# Fitting a minibinder to a peptidase C39-like domain

The surface this minibinder covers is a patchwork of short helices and loops, with exposed hydrophobic side chains set among small residues and a few polar ones. It belongs to a peptidase C39-like domain-containing protein from Alphaproteobacteria.

Target sequence: MTSMTTYTDRHRRTYRTYKQKTQVTCGPACCLIMWANVHQADPIADEGGVIALSRAFPKPWNPHTGAEINNLSAVLRNMAVPNEVATYTDRGALRAELDRRVAFRKPALAFAEWEVDAAVVGHFVVVGFANARADEWTILDPLHGPQEVTGIPAYYPITDDPEPPVLRFTGAVAFTL

Starting binder, 72 residues: MSEEEELVKGLKEIKSVEDAKKFVEEVKEKYGDDVEVNLNNYDEKVVLLTLITSKGKLLLFIYDEEPKKELQ

In silico complex, binder last:
């Protein structure tokens, strides 16, 4: 059995969530989250299985650098989650496309970065709900847990850290089709 | 034991690529068209099984013949 749990947002929408087992497994964890929300079920799989599947496609998961979004897209397609990778350099376009494309059972996988001092570290999250006009977003973060945030494409995660670093979307997103 | 419980138990007992192939044949024989099963095999090392039960529930299973030790 996977470690899936549920999260109910302020508007009574329910999401399936998963906590990554290591600091470098956010990508594989997001694949499980994507699958669970698309199919409204819990997979009989873990991060290790997703990582194994990643080896069948270019740029597989790596214990030093983690996952790469086009590899995760291929993994998701083979897991019966059809999807499309897009990259946005314009903040308004990214917000508009998240708002337009994310829907019930149609989450998006987003690649983000921590801005800590001069270091940049990558992190994957799942966008489960998007409303750009209201600035309402539900993020199914395998590291920090599910949370409702404002300010996408950048926000301060809700954590036990009183001064968490900002998490900023890079603009690379895999949308459920 | 229910259909779903039996299928989940069978999936969890898979210990090889050959077990997975045998499981698929057993499901087809026992359930016929009532259960849909799809097996994808990657290099005889990784098996991805997807099943749709007679009640429409999707089951996903991934087996790795050579798991990486640093993840354990």
């Amino acid at each position: 059995m996977t470690s899936m749990t549920t999260y109910t947002d302020r508007h009574r929408r329910t999401y399936r969530t998963y906590k990554q087992k290591t600091q470098v497994t956010c990508g594989p964890a997001c694949c499980l989250i994507m699958w669970a929300n698309v199919h409204q079920a819990d997979p009989i799989a873990d991060e290790g299985g997703v990582i194994a599947l990643s080896r069948a496609f270019p740029k597989p998961w790596n214990p030093h650098t983690g996952a790469e979004i086009n590899n995760l897209s291929a993994v998701l397609r083979n897991m019966a989650v059809p999807n499309e990778v897009a990259t946005y350099t314009d903040r308004g376009a990214l917000r508009a496309e998240l708002d337009r494309r994310v829907a019930f059972r149609k989450p998006a996988l987003a690649f983000a970065e921590w801005e800590v001092d001069a270091a940049v570290v990558g992190h994957f999250v799942v966008v489960g709900f998007a409303n750009a006009r209201a600035d309402e977003w539900t993020i199914l973060d395998p590291l920090h847990g599910p949370q409702e945030v404002t300010g996408i494409p950048a926000y301060y995660p809700i954590t036990d850290d009183p001064e968490p670093p900002v998490l900023r979307f890079t603009g690379a997103v895999a949308f459920t089709l | 034991m229910s259909e779903e419980e039996e299928l989940v138990k069978g999936l969890k007992e898979i210990k090889s690529v050959e077990d997975a192939k045998k499981f698929v044949e057993e499901v087809k024989e026992k359930y016929g068209d009532d259960v849909e099963v799809n097996l994808n095999n990657y290099d005889e090392k990784v098996v991805l099984l997807t099943l749709i039960t007679s009640k429409g529930k999707l089951l996903l299973f991934i087996y790795d013949e050579e798991p990486k030790k640093e993840l354990q």

At the outset, the binder's third strand runs across target residues W35, H39 and I44 to V50. Its first and second strands meet the target around A52, L53 and N78, while its first helix leans on I44.

All structures and effects here come from computer prediction, and none has been checked by experiment. Each mutant is built from, and compared with, the best design so far, called the incumbent.

## 1. L48K

L48K is predicted to destabilize the complex severely. In the incumbent, L48 sits on the binder's second strand and rests against target N78. With lysine there, the model finds no reliable way to dock the binder. A likely reason is that a charge is costly in a spot that leucine can fill without needing water or a polar partner.

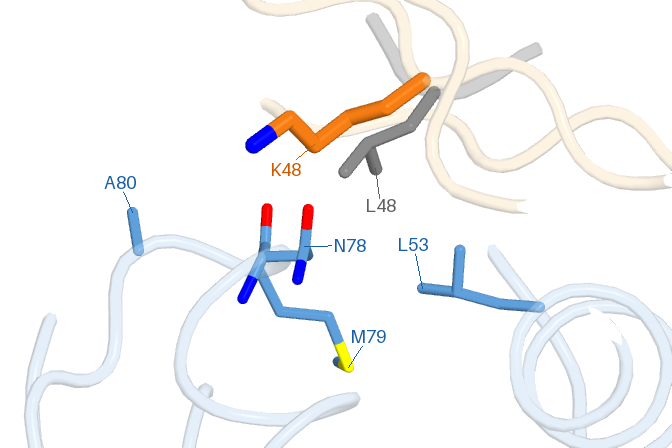
L48K overlaid on the earlier pose near target L53, N78, M79 and A80, with the old side chain gray, the new one orange and target residues blue. Only one of the repeated predictions is pictured each time, with dashes for its possible hydrogen bonds; only those that persist from model to model count as bonds in the text.

## 2. K68Y

A large predicted destabilization follows from K68Y. K68, in the binder's tail, lies against target R55, and the tyrosine mutant has no dependable pose. The old contact does little to explain this, since it pairs two positive side chains and tyrosine often sits comfortably beside arginine.

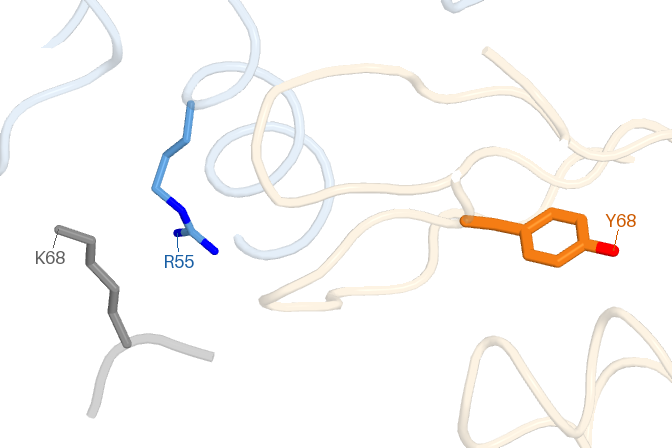
K68Y superimposed on the earlier pose, beside target R55.

## 3. Y42Q and L48T

Together, Y42Q and L48T are predicted to destabilize the complex greatly. Binder Y42, on the first strand, covers target L53 and A56 and hydrogen-bonds to N78, the residue that binder L48 also touches. The mutant cannot be placed with confidence. Both substitutions give up hydrophobic surface in the same area, which may be the problem, though their effects cannot be separated.

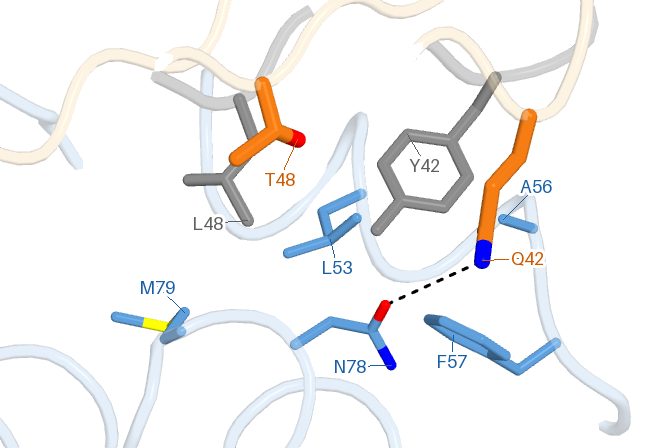
Y42Q and L48T with target L53, A56, F57, N78 and M79.

## 4. L60W and F61R

The pair L60W and F61R leaves the complex far less stable in the prediction. Both positions lie on the binder's third strand. L60 nestles against target W35 and M79 and forms a backbone hydrogen bond with I44, while F61 leans on I44. No convincing pose survives. Added bulk at 60, a charge at 61, or both could be responsible.

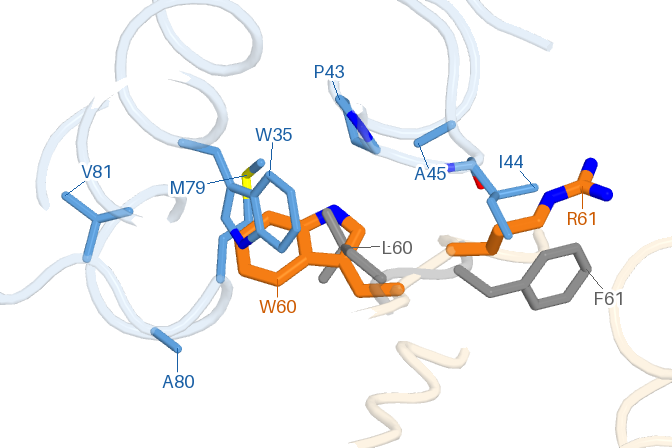
L60W and F61R laid over the earlier pose, among target W35, P43, I44, A45, M79, A80 and V81.

## 5. V46H

With V46H, the model predicts a sharply destabilized complex. V46, on the binder's second strand, meets the small side chain of target A52, and the histidine mutant has no settled position on the target. Valine is compact, nonpolar and well suited to strands, so a larger, polar ring probably fits poorly this close to the target helix.

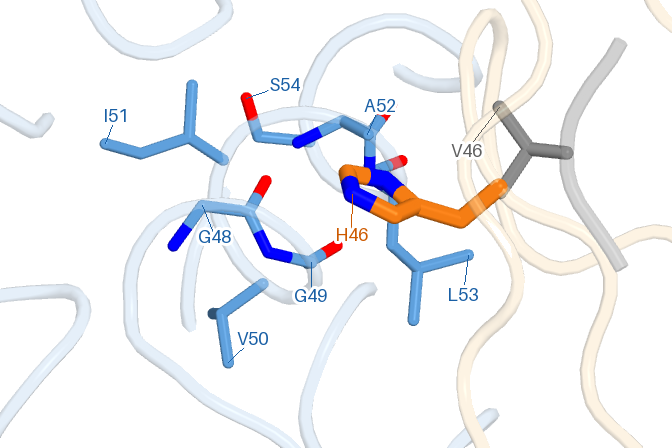
V46H placed on the earlier pose, next to the target stretch from G48 to S54.

## 6. L60W

On its own, L60W is also predicted to destabilize the complex heavily. The leucine's contacts with target W35 and M79 give way to an uncertain pose, so this substitution is enough to cause a loss like that of mutant 4. Tryptophan may be too big to sit there while the binder's backbone stays within hydrogen-bonding reach of target I44.

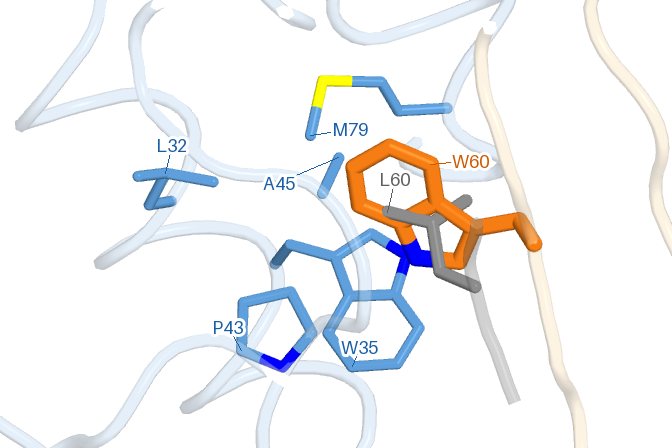
L60W with target L32, W35, P43, A45 and M79.

## 7. L71R

L71R is predicted to stabilize the complex, and this mutant becomes the incumbent. Near the end of the binder's tail, L71 lies against target I51 and W61. The arginine only grazes target W61 and P63, and binder K68 loses its contact with target R55.

Less contact is no obvious explanation for a gain. Perhaps a charged tail is more at ease in water, and separating K68 from R55 relieves some repulsion.

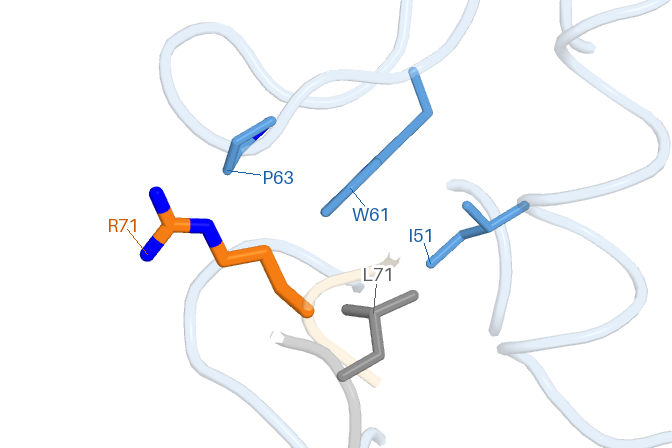
L71R near target I51, W61 and P63.

## 8. K12Y and Y42L

Combining K12Y with Y42L brings a steep drop in predicted stability. K12, on the binder's first helix, touches target I44, while Y42 spans target L53, A56 and N78. The new pose is too uncertain to interpret. Leucine is hydrophobic but cannot make the tyrosine's hydrogen bond to N78, a plausible cost, although K12Y may contribute too.

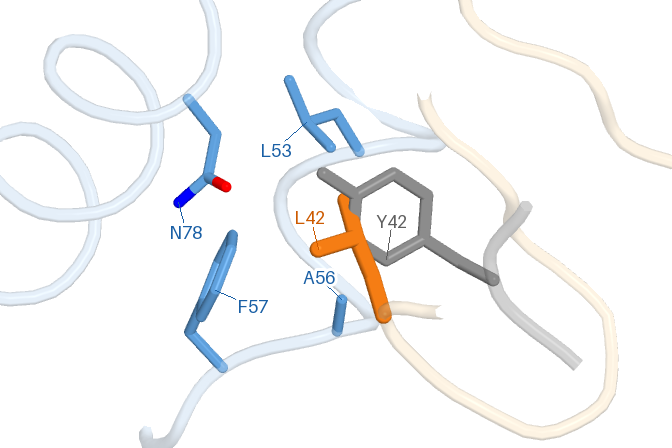
Y42L with target L53, A56, F57 and N78.

## 9. V47A

V47A is predicted to destabilize the complex. Neither valine nor alanine at this position on the binder's second strand makes lasting contact with the target, so the cause is probably indirect. Neighboring side chains on a strand point to opposite faces, and V47 may support the fold from behind while V46 and L48 face the target.

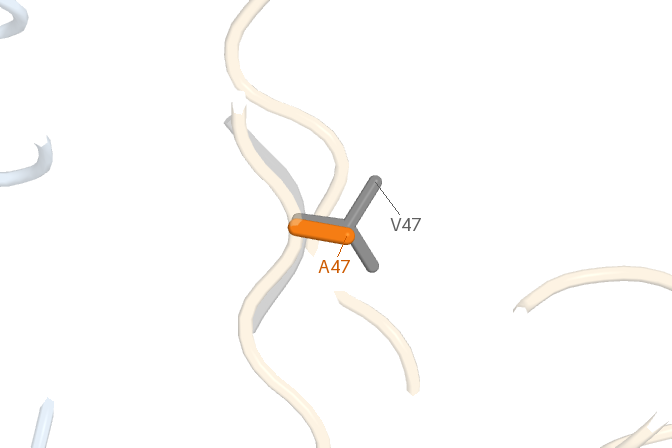
V47A, with no target residue close enough to be drawn.

## 10. L58V and L60F

The complex loses predicted stability with L58V and L60F. On the binder's third strand, valine at 58 keeps the leucine's contacts with target W35 and H39. Phenylalanine at 60 retains target W35, M79 and the backbone bond to I44, but touches A45 in place of P43. A poor fit for the ring would agree with the L60W result, yet the contacts change little and the shorter valine could share the blame.

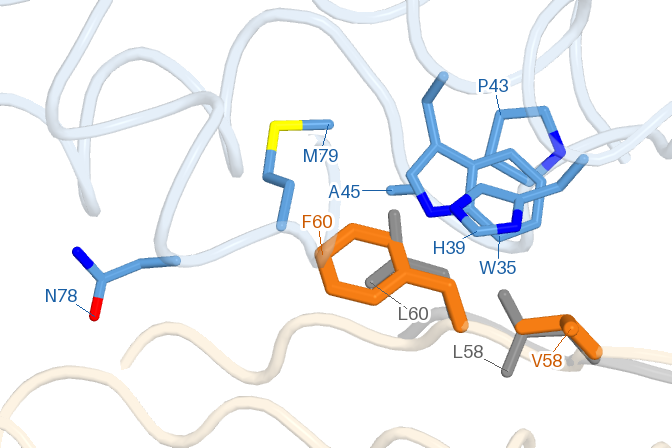
L58V and L60F with target W35, H39, P43, A45, N78 and M79.

## 11. V46A

Trimming the binder's second strand with V46A is predicted to destabilize the complex badly. Valine's contact with target A52 is replaced by a docking the model cannot pin down. Taken with V46H, this suggests a narrow preference: alanine may leave a gap and weaken the strand, while histidine may be too bulky or polar.

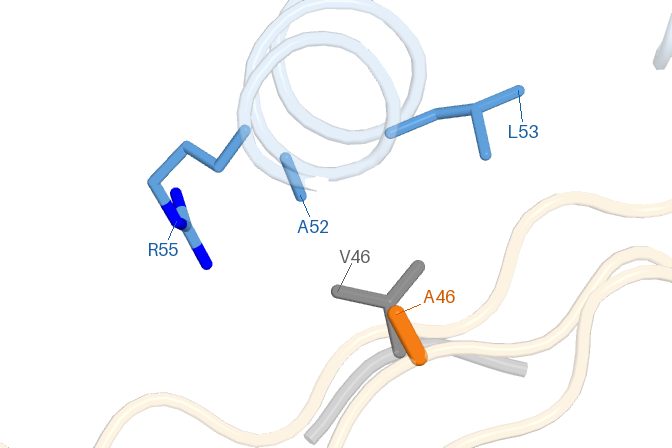
V46A set onto the earlier pose, with target A52, L53 and R55.

## 12. L59E and I62N

For L59E plus I62N, the prediction is a major destabilization. On the binder's third strand, L59 has no persistent target contact, whereas I62 covers target A45, G49 and V50. The mutant yields no trustworthy pose. Asparagine seems a poor match for that nonpolar patch, and glutamate might disturb the binder's own packing, but neither is tested alone.

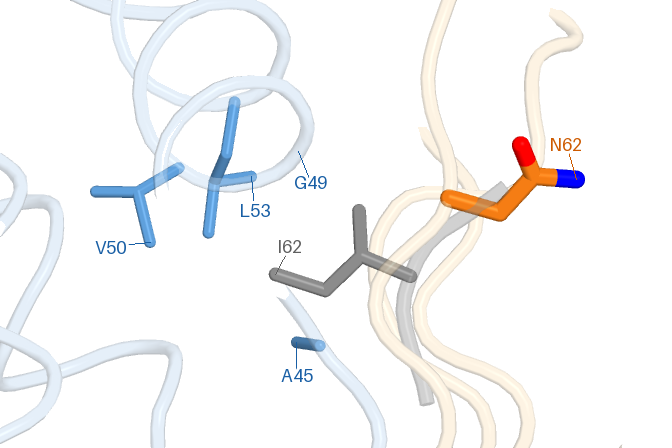
I62N overlaid on the earlier pose, facing target A45, G49, V50 and L53.

## 13. F61I

F61I is predicted to stabilize the complex and joins L71R in the new incumbent. F61, on the binder's third strand, simply leans on target I44. The isoleucine instead forms a backbone hydrogen bond with I44 and lies against target A45 and G49.

The pose shifts as well. Binder Y42 adds packing against target N78, and binder L48 reaches target L53 and M79. Meanwhile, binder V8 leaves target I44, and binder L58 loses its hold on target W35 and H39.

Position 61 now does work previously shared by 60 and 62, which suggests that the strand has changed register. Isoleucine's branched shape favors strands and may suit the shallow surface over alanine and glycine.

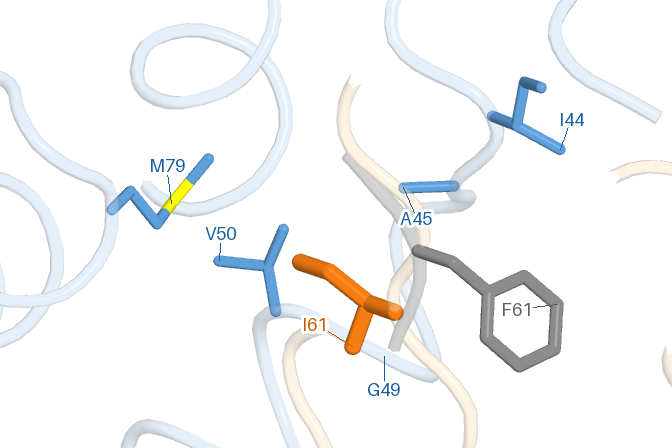
F61I with target I44, A45, G49, V50 and M79.

## 14. L58A

L58A leaves the predicted stability essentially unchanged, so the incumbent stays. In the shifted pose, this third-strand leucine only brushes target W35, and alanine does the same. The larger side chain apparently adds little to the interface in this arrangement.

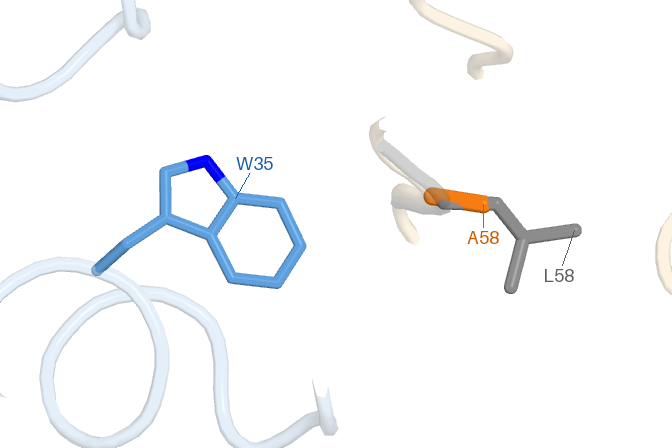
L58A beside target W35.

## 15. T50N and I52N

T50N and I52N together are predicted to stabilize the complex, and both are kept. Neither original residue, on the binder's second strand, touches the target consistently. Binder N50 comes just within reach of target N78, M79 and A80, binder N52 stays clear, and binder L48 loses its contact with target M79. These small changes do not account for the gain, which cannot be assigned to either substitution.

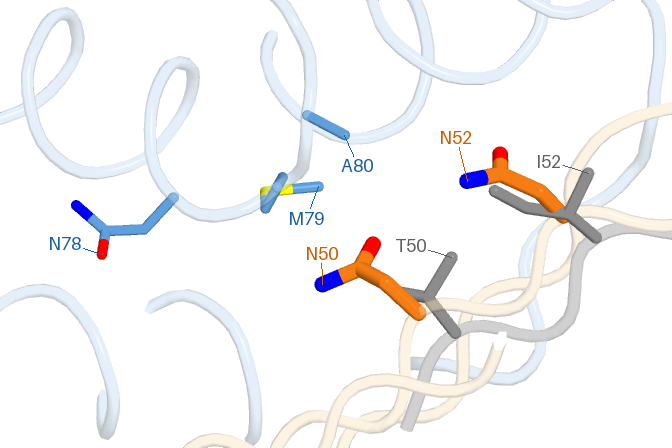
T50N and I52N with target N78, M79 and A80.

## The final design

Mutant 15 is the best design overall, carrying T50N, I52N, F61I and L71R. Its modelled interface is confident, and the complex is predicted to be far more stable than the starting one.

Final sequence: MSEEEELVKGLKEIKSVEDAKKFVEEVKEKYGDDVEVNLNNYDEKVVLLNLNTSKGKLLLIIYDEEPKKERQ

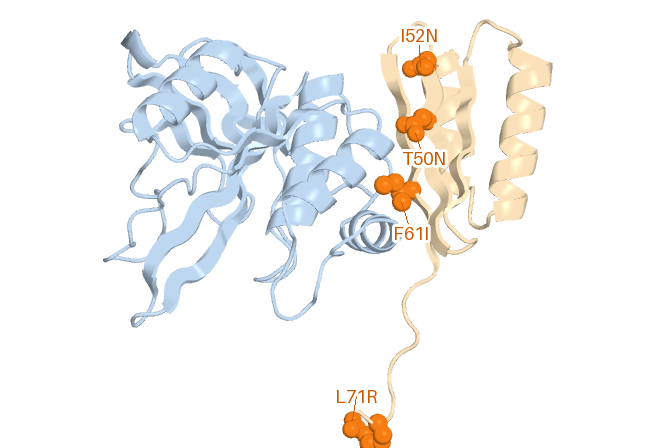
The whole final complex, with the target pale blue, the binder pale orange and side chains that differ from the start shown as orange spheres.

## What this target wants

The predictions favor a binder strand that hydrogen-bonds to the backbone of target I44, with medium-sized aliphatic side chains beside it. In the final binder, L59 and I61 make those bonds, with L59 against target W35 and M79 and I61 over target A45 and G49. Binder L11, K12 and L60 surround the I44 side chain.

Along the target's A52 helix, the favored binder residues are a compact valine at 46, a leucine at 48 against target L53 and N78, and a tyrosine at 42 that both packs and hydrogen-bonds to N78. Polar residues complete the interface: binder Y63 hydrogen-bonds to target D46, binder E66 forms a salt bridge with target R55, and binder K57 rests on target H39. These last contacts are not tested by substitution.

The predictions argue against a large aromatic facing target W35 and M79, lysine at binder 48, tyrosine at 68, and either alanine or histidine at 46. They also favor keeping V47, which may support the fold, and prefer arginine to leucine at 71 in the tail.